# Designing a nanobody against a YlbF family regulator

The target is a YlbF family regulator from Oceanidesulfovibrio; the sequence shown may be one domain of it.

Target sequence: MPRSNALKTLLEDAARSVRDHETAARVALERGEKSAYLSALVAKCELLEDLPDQIDALPEEDALPGLGRAREAALSMSRRASQALSLESPFFMANLLYPEHYEEGQQNELEVLIDELFS

Starting nanobody: QVQLVESGGGLVQAGGSLRLSCAVSGRIPNGANIGWFRQAPGKEREFVATIEWAFGDTLYADSVKGRFTISRDTAKNMVFLQMNSLKIEDTALYYCAVGERSFLPGPGNAHGYDYWGQGTQVTVSS

Backbone model:
Amino acid sequence: MPRSNALKTLLEDAARSVRDHETAARVALERGEKSAYLSALVAKCELLEDLPDQIDALPEEDALPGLGRAREAALSMSRRASQALSLESPFFMANLLYPEHYEEGQQNELEVLIDELFS
Amino acid sequence: QVQLVESGGGLVQAGGSLRLSCAVSGRIPNGANIGWFRQAPGKEREFVATIEWAFGDTLYADSVKGRFTISRDTAKNMVFLQMNSLKIEDTALYYCAVGERSFLPGPGNAHGYDYWGQGTQVTVSS
Repeated sequence: MPRSNALKTLLEDAARSVRDHETAARVALERGEKSAYLSALVAKCELLEDLPDQIDALPEEDALPGLGRAREAALSMSRRASQALSLESPFFMANLLYPEHYEEGQQNELEVLIDELFS
Repeated sequence: QVQLVESGGGLVQAGGSLRLSCAVSGRIPNGANIGWFRQAPGKEREFVATIEWAFGDTLYADSVKGRFTISRDTAKNMVFLQMNSLKIEDTALYYCAVGERSFLPGPGNAHGYDYWGQGTQVTVSS
């Protein structure tokens, strides 16, 4: 990978995967496919649950300004993902990363973080 | 277009029970959520409970968990709110609402609901 920002690449890949899982969940919901709907939401939450460990696994020479902020945000997202999974609540899983005032088309919490760190 | 008619409100003593009904006319898409909100005089409207139309998954406000149960009858296009162990602070105008979007921003966000009924009054007395 280019050395310019391994953290940025990690977070961008995570943000893309979140959107892919949400799209899969939306498609499954439209088709009335409950198992696929739940699997996609669980995959979103498990990805976020693992994000702090993925950040910690970055090679030391790839540490960049913003690592501490990114890790703090990832820990917060991970705790909320664990809670949504523990509650078995599709509503909390689906709404993870989205503030109460969120409107369709806006950036989610992870996408905002990426812009905060790398704009 | 969706129209909503609530019924089942009334006067009840604290500790009692009521069952609210919401009859939904028109087509309810699979991605819809149907919720109950309430508004006491001088207070802001607050979320009570919601149910996902396609799969029946539910969510409750903390203030009503364990006392209220939301359910649906897809054959009759109806949603119900069973309210047990009623308290004086449950007194409010109760609204049924439908949100057609697949994902709602946070629990209790009224902005995620596109169609609203006229409301049914619940009054809990001591």

Every structure and every outcome below is computed, and no experiment has yet tested any of them.

## CDR2 along the target's L29 and F91

The first design makes one edit in CDR2, A54->Y. (Binder residues are numbered sequentially along the chain.) Predicted affinity falls relative to the template, meaning the best design so far, so the template stays as it is. In the template, A54 makes only a light contact with the target's L29. The model finds no position for Y54 that it can trust, so any new contacts are uncertain. A likely reason for the loss is size: tyrosine is far bulkier than alanine, and this spot may not have room for it.

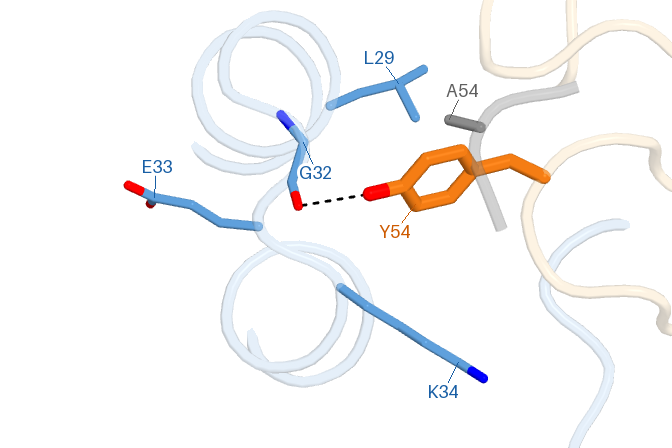
Close-up of A54->Y, with the old side chain in gray, the new one in orange and the target's L29, G32, E33 and K34 in blue. These views use one predicted model apiece and draw its polar contacts as dashes; the discussion ignores those that don't recur across predictions.

The next design carries the edit T58->R, also in CDR2. The predicted effect is negative, and the template is kept. T58 lies near the target's F91 and only grazes it. Arginine is longer and positively charged, and its placement is again too uncertain to read contacts from. One plausible reason is that a charged side chain gains little from a neighbor as nonpolar as F91.

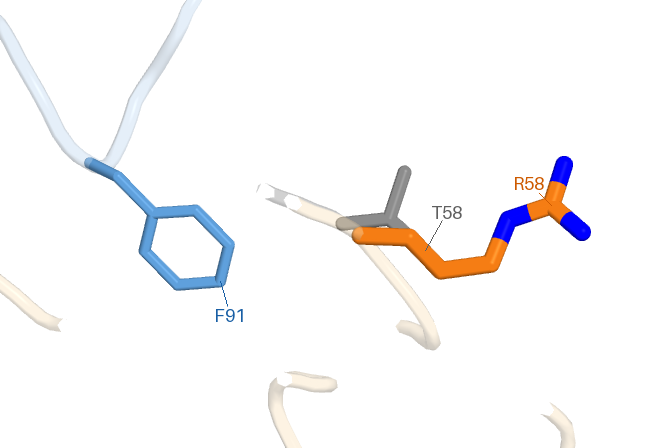
Close-up of T58->R beside the target's F91.

In the next design, the CDR2 edit is E52->L. Predicted binding is greatly improved, and this design becomes the new template. E52 sits among the target's L29, Y37 and F91 but touches each of them only lightly. L52 settles firmly against L29 and Y37. The probable reason is polarity: a nonpolar leucine suits these neighbors better than a charged glutamate does.

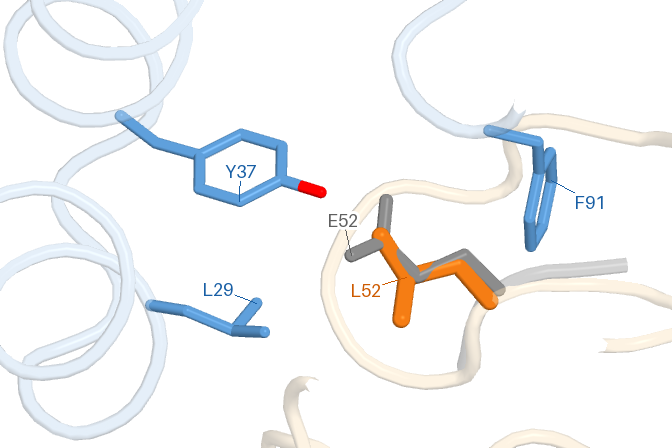
Close-up of E52->L with the target's L29, Y37 and F91.

L59->G is the next edit, further along CDR2. It is expected to reduce affinity, so the template with L52 remains. L59 rests against the target's F91 and F92, while G59 keeps just a slight contact with F91. Some contacts appear elsewhere: P107 reaches the target's N95, and N109 meets H101 and hydrogen-bonds to the backbone of Y102. They do not seem to make up for the loss, probably because glycine has no side chain to cover the two phenylalanines.

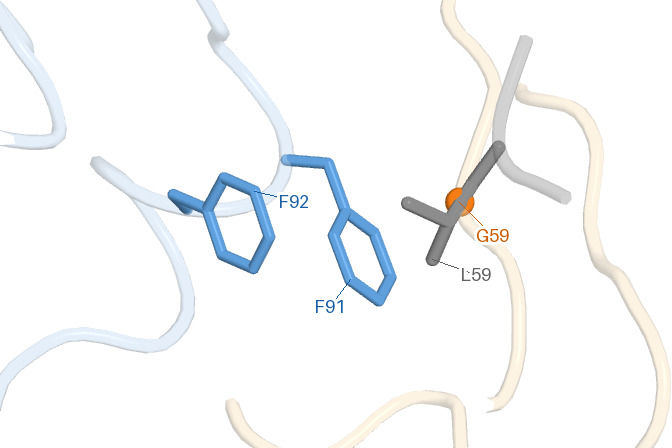
Close-up of L59->G with the target's F91 and F92.

## CDR1 and CDR2 around F91 and K34

The next design changes CDR1 with the edit N33->A. Predicted affinity falls, and the template is unchanged. Both the asparagine and the alanine touch the target's F91 only lightly, so the contact at this position hardly differs. Elsewhere, the binder's D57 gains a salt bridge with the target's K34, while R101 loses one with E104. This exchange does not clearly explain the result, though the loss of a polar side chain at position 33 may play a part.

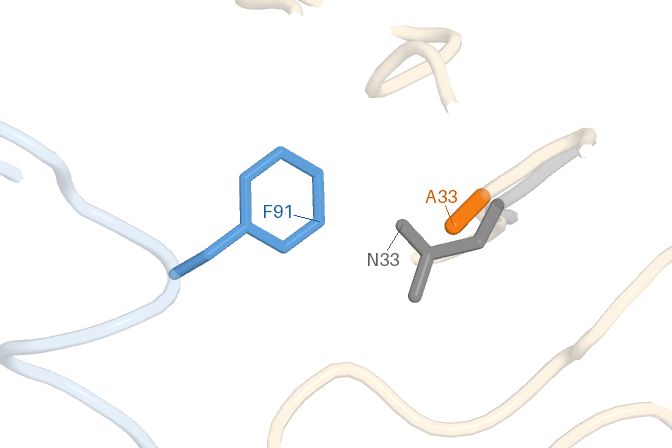
Close-up of N33->A beside the target's F91.

Back in CDR2, the edit is D57->F. The predicted effect is positive, and F57 is carried forward in the new template. D57 already lies against the target's P90 and F91. F57 keeps both contacts and adds K34 and L38. The likely reason is that a large, nonpolar aromatic covers more of this mostly nonpolar patch than a short, charged aspartate can.

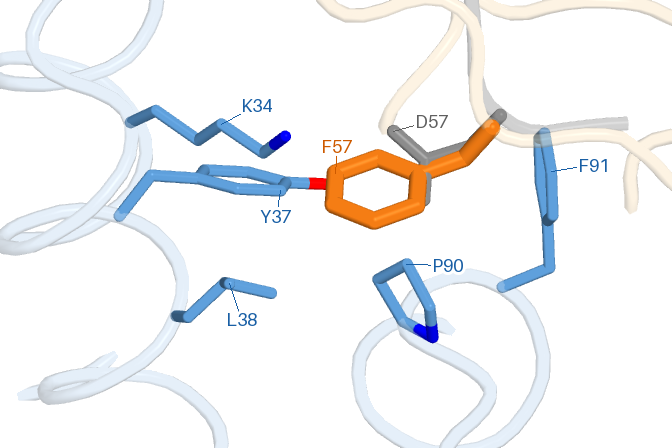
Close-up of D57->F with the target's K34, Y37, L38, P90 and F91.

## From CDR2 into CDR3

Three edits come together in the next design: I51->Y and F55->I in CDR2, and F103->Y in CDR3. Predicted affinity falls sharply, and the template stays in place. Position 51 has no lasting contact with the target before or after. I55 keeps L29, G32, K34 and Y37 but loses E33. F103 sits against the target's E22, A25, L41 and A94, whereas Y103 keeps only A94 and adds Y98. F57 also loses L38, while P105 and N109 both gain contacts with E100, the latter a hydrogen bond. Poorer nonpolar packing may contribute, but the design cannot show which edit does the harm.

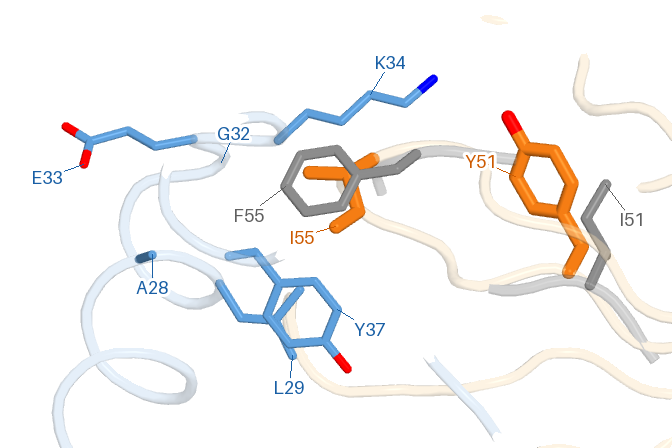
Close-up of F55->I and I51->Y with the target's A28, L29, G32, E33, K34 and Y37.

The next design has a single edit at one of those positions, I51->S. Predicted binding is reduced, so the template is retained. Neither the isoleucine nor the serine has a lasting contact with the target. The one listed change is elsewhere, where L104 in CDR3 loses its contact with the target's Y98. The effect may therefore be indirect, with the small, polar serine supporting the loop less well than isoleucine, but the contacts alone do not settle it.

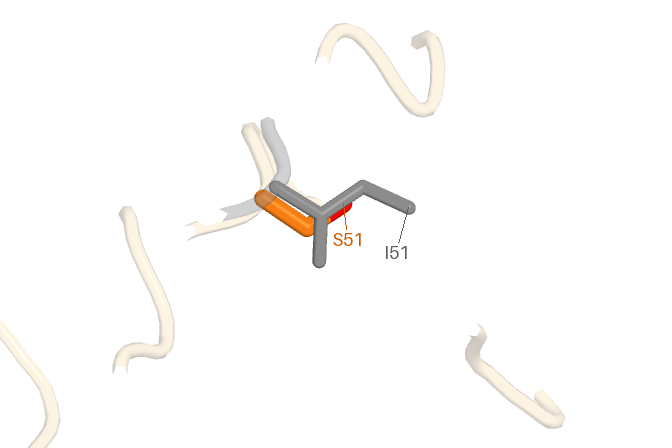
Close-up of I51->S, where no target residue is near enough to be drawn.

Now CDR3 takes three edits at once: S102->T, F103->Y and L104->I. Predicted affinity is essentially unchanged, and the template is kept. T102 gains a contact with the target's R26, where S102 only brushes L29. Y103 gives up the neighbors of F103 (E22, A25, L41 and A94) for a light touch on R26. I104 loses Y98 and Y102 and barely meets N95, while P105 picks up Y98. Gains and losses may offset one another, and the separate effects stay hidden.

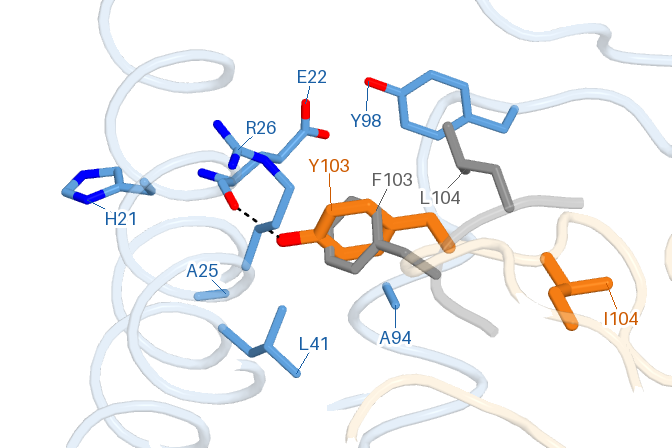
Close-up of F103->Y and L104->I with the target's H21, E22, A25, R26, L41, A94 and Y98.

The next design isolates position 102 with the edit S102->A. Its predicted effect is close to zero, so nothing is carried forward. Serine and alanine are both small, and each makes the same slight contact with the target's L29. The serine hydroxyl appears to do little for binding in this template, which fits the flat result.

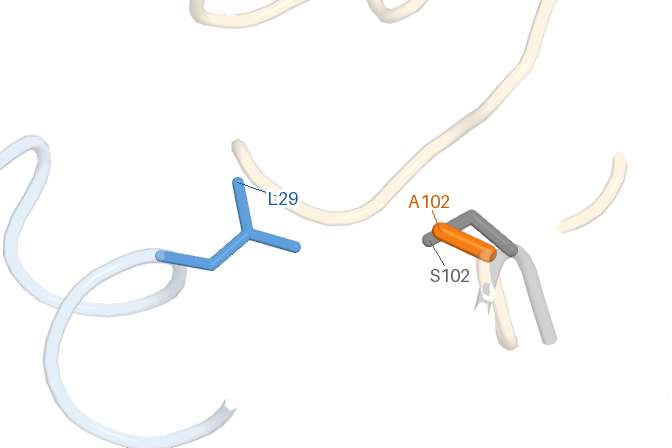
Close-up of S102->A beside the target's L29.

In CDR2 again, the edit is F55->D. It is expected to reduce affinity by a large margin, and the template keeps F55. That phenylalanine lies against the target's L29, G32, E33, K34 and Y37, one of the broadest contacts in the interface. The model gives no dependable position for D55. The probable reason is that a small, charged side chain cannot replace a large aromatic beside L29 and Y37.

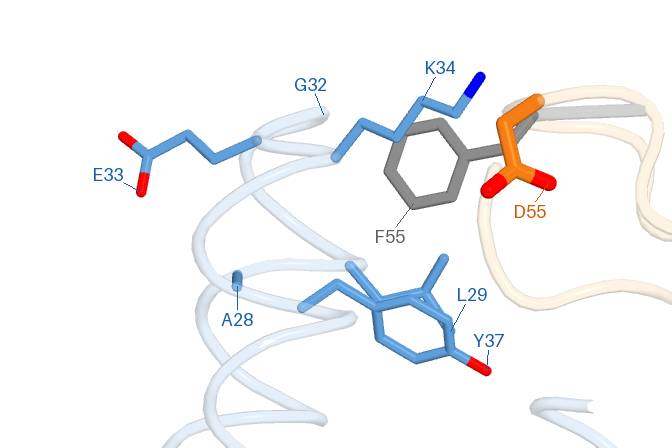
Close-up of F55->D, with the variant laid onto the earlier design's pose, and the target's A28, L29, G32, E33, K34 and Y37.

Position 52, now a leucine, is edited next: L52->F. Predicted binding is unchanged, and L52 stays. Both side chains rest against the target's L29, Y37 and F91. Elsewhere, P105 and N109 gain contacts with the target's E100, and N30 loses a hydrogen bond to the backbone of E30. Since both residues are nonpolar and meet the same neighbors, it makes sense that the model hardly separates them.

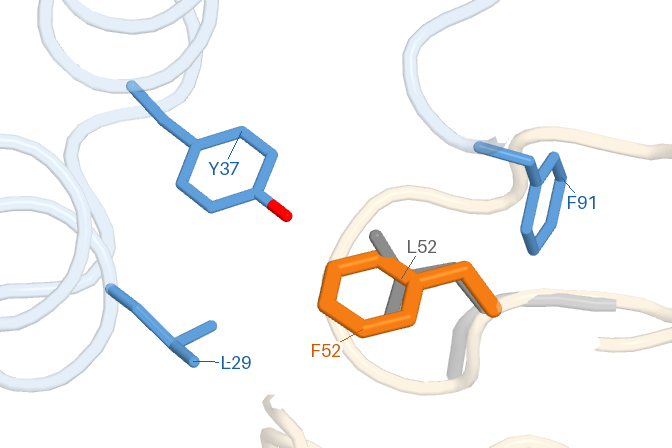
Close-up of L52->F with the target's L29, Y37 and F91.

## CDR3 beside Y98 and Y102

In CDR3, the edit is L104->P. Predicted affinity neither rises nor falls appreciably, so the template is not replaced. Leucine and proline both sit against the target's Y98 and Y102. Either nonpolar side chain seems able to fill this space between two tyrosines, which would account for the result.

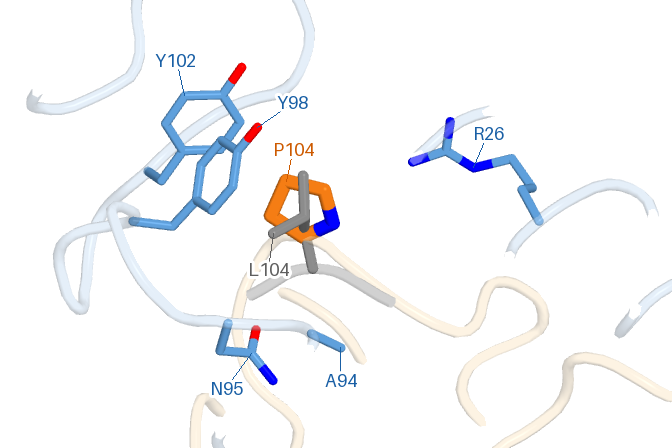
Close-up of L104->P with the target's R26, A94, N95, Y98 and Y102.

One position along, the edit is P105->R. Predicted affinity rises, and R105 enters the new template. P105 lightly touches the target's N95, E100 and Y102; R105 lightly touches N95, Y102 and E103. Nearby, L104 gains a contact with E22 and a hydrogen bond from its backbone to N95, while F103 gains L29 and loses A94. A likely contribution comes from charge, since arginine is positive and the target's E103 is negative.

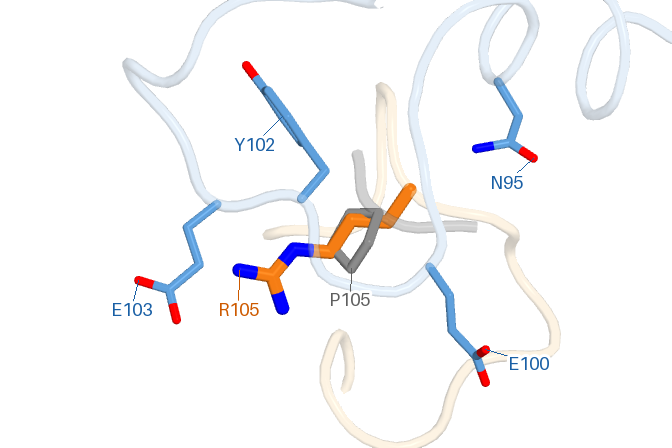
Close-up of P105->R with the target's N95, E100, Y102 and E103.

## The three loops together

One edit in each loop makes up the next design: G31->W in CDR1, F57->I in CDR2 and P107->V in CDR3. Predicted binding is improved, and all three are carried forward. W31 lies against the target's L29 and E30, where G31 only grazes L29. I57 keeps K34, P90 and F91 but gives up Y37 and L38, and V107 holds the same F91 contact as P107. Elsewhere, N30 hydrogen-bonds to the backbone of L29, R101 forms a salt bridge with E103 and S102 hydrogen-bonds to E104, while N109 loses its hydrogen bond to the backbone of E100. The large aromatic surface of W31 may help, but the edits are not tested apart, so none can claim the gain.

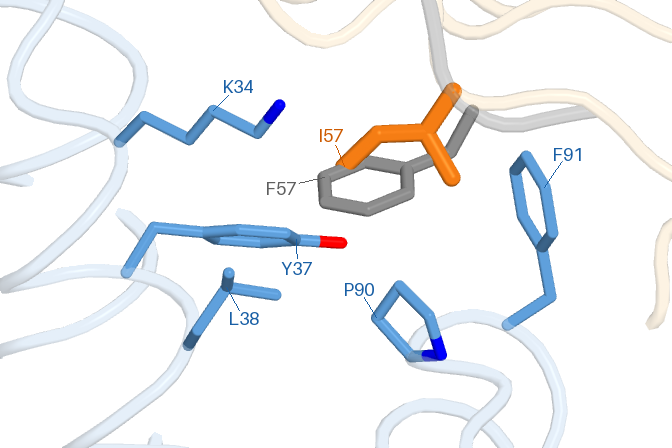
Close-up of F57->I with the target's K34, Y37, L38, P90 and F91.

This is the best design overall, with a predicted affinity far above that of the starting nanobody. It carries G31->W, E52->L, F57->I in place of the original D57, P105->R and P107->V.

Final nanobody: QVQLVESGGGLVQAGGSLRLSCAVSGRIPNWANIGWFRQAPGKEREFVATILWAFGITLYADSVKGRFTISRDTAKNMVFLQMNSLKIEDTALYYCAVGERSFLRGVGNAHGYDYWGQGTQVTVSS

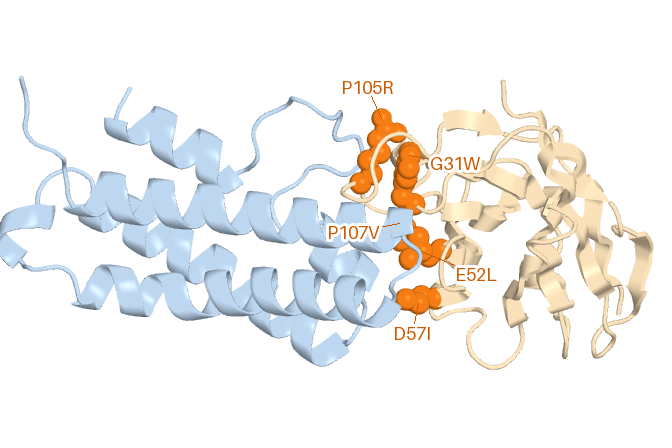
The whole final complex, with the target in pale blue, the binder in pale orange and the side chains that differ from the start shown as orange spheres.

## What this target wants from a binder

The predictions favor a nonpolar CDR2 set against the target's L29, Y37, P90 and F91. Position 52 needs a nonpolar side chain, and leucine and phenylalanine serve about equally well, while glutamate is much poorer. Position 55 is best left as phenylalanine: aspartate is strongly disfavored, and isoleucine appears only in a poor combination, so its own effect is unknown. Position 57 favors phenylalanine over aspartate; isoleucine also works there, at least alongside W31 and V107. L59 is worth keeping to cover F91 and F92, since glycine loses that cover.

Some positions with little or no target contact still matter. The predictions favor keeping A54, T58, N33 and I51, and advise against a bulky residue at 54, arginine at 58, alanine at 33 or serine at 51.

CDR3 faces a mixed surface. Position 104 accepts leucine or proline beside Y98 and Y102. Position 102 tolerates alanine in an earlier template, although S102 later hydrogen-bonds to E104, so that tolerance may not carry over. F103 makes broad contacts in the final model, and tyrosine there has been seen only in combinations with mixed results. Near the target's E103 and E104, positive charge looks useful: arginine at 105 is favored over proline, and in the final model both R101 and R105 form salt bridges with E103.

W31 against L29 and E30, and V107 against F91, are promising but less certain, because they arrive together with I57. Testing each alone would show which of them matters.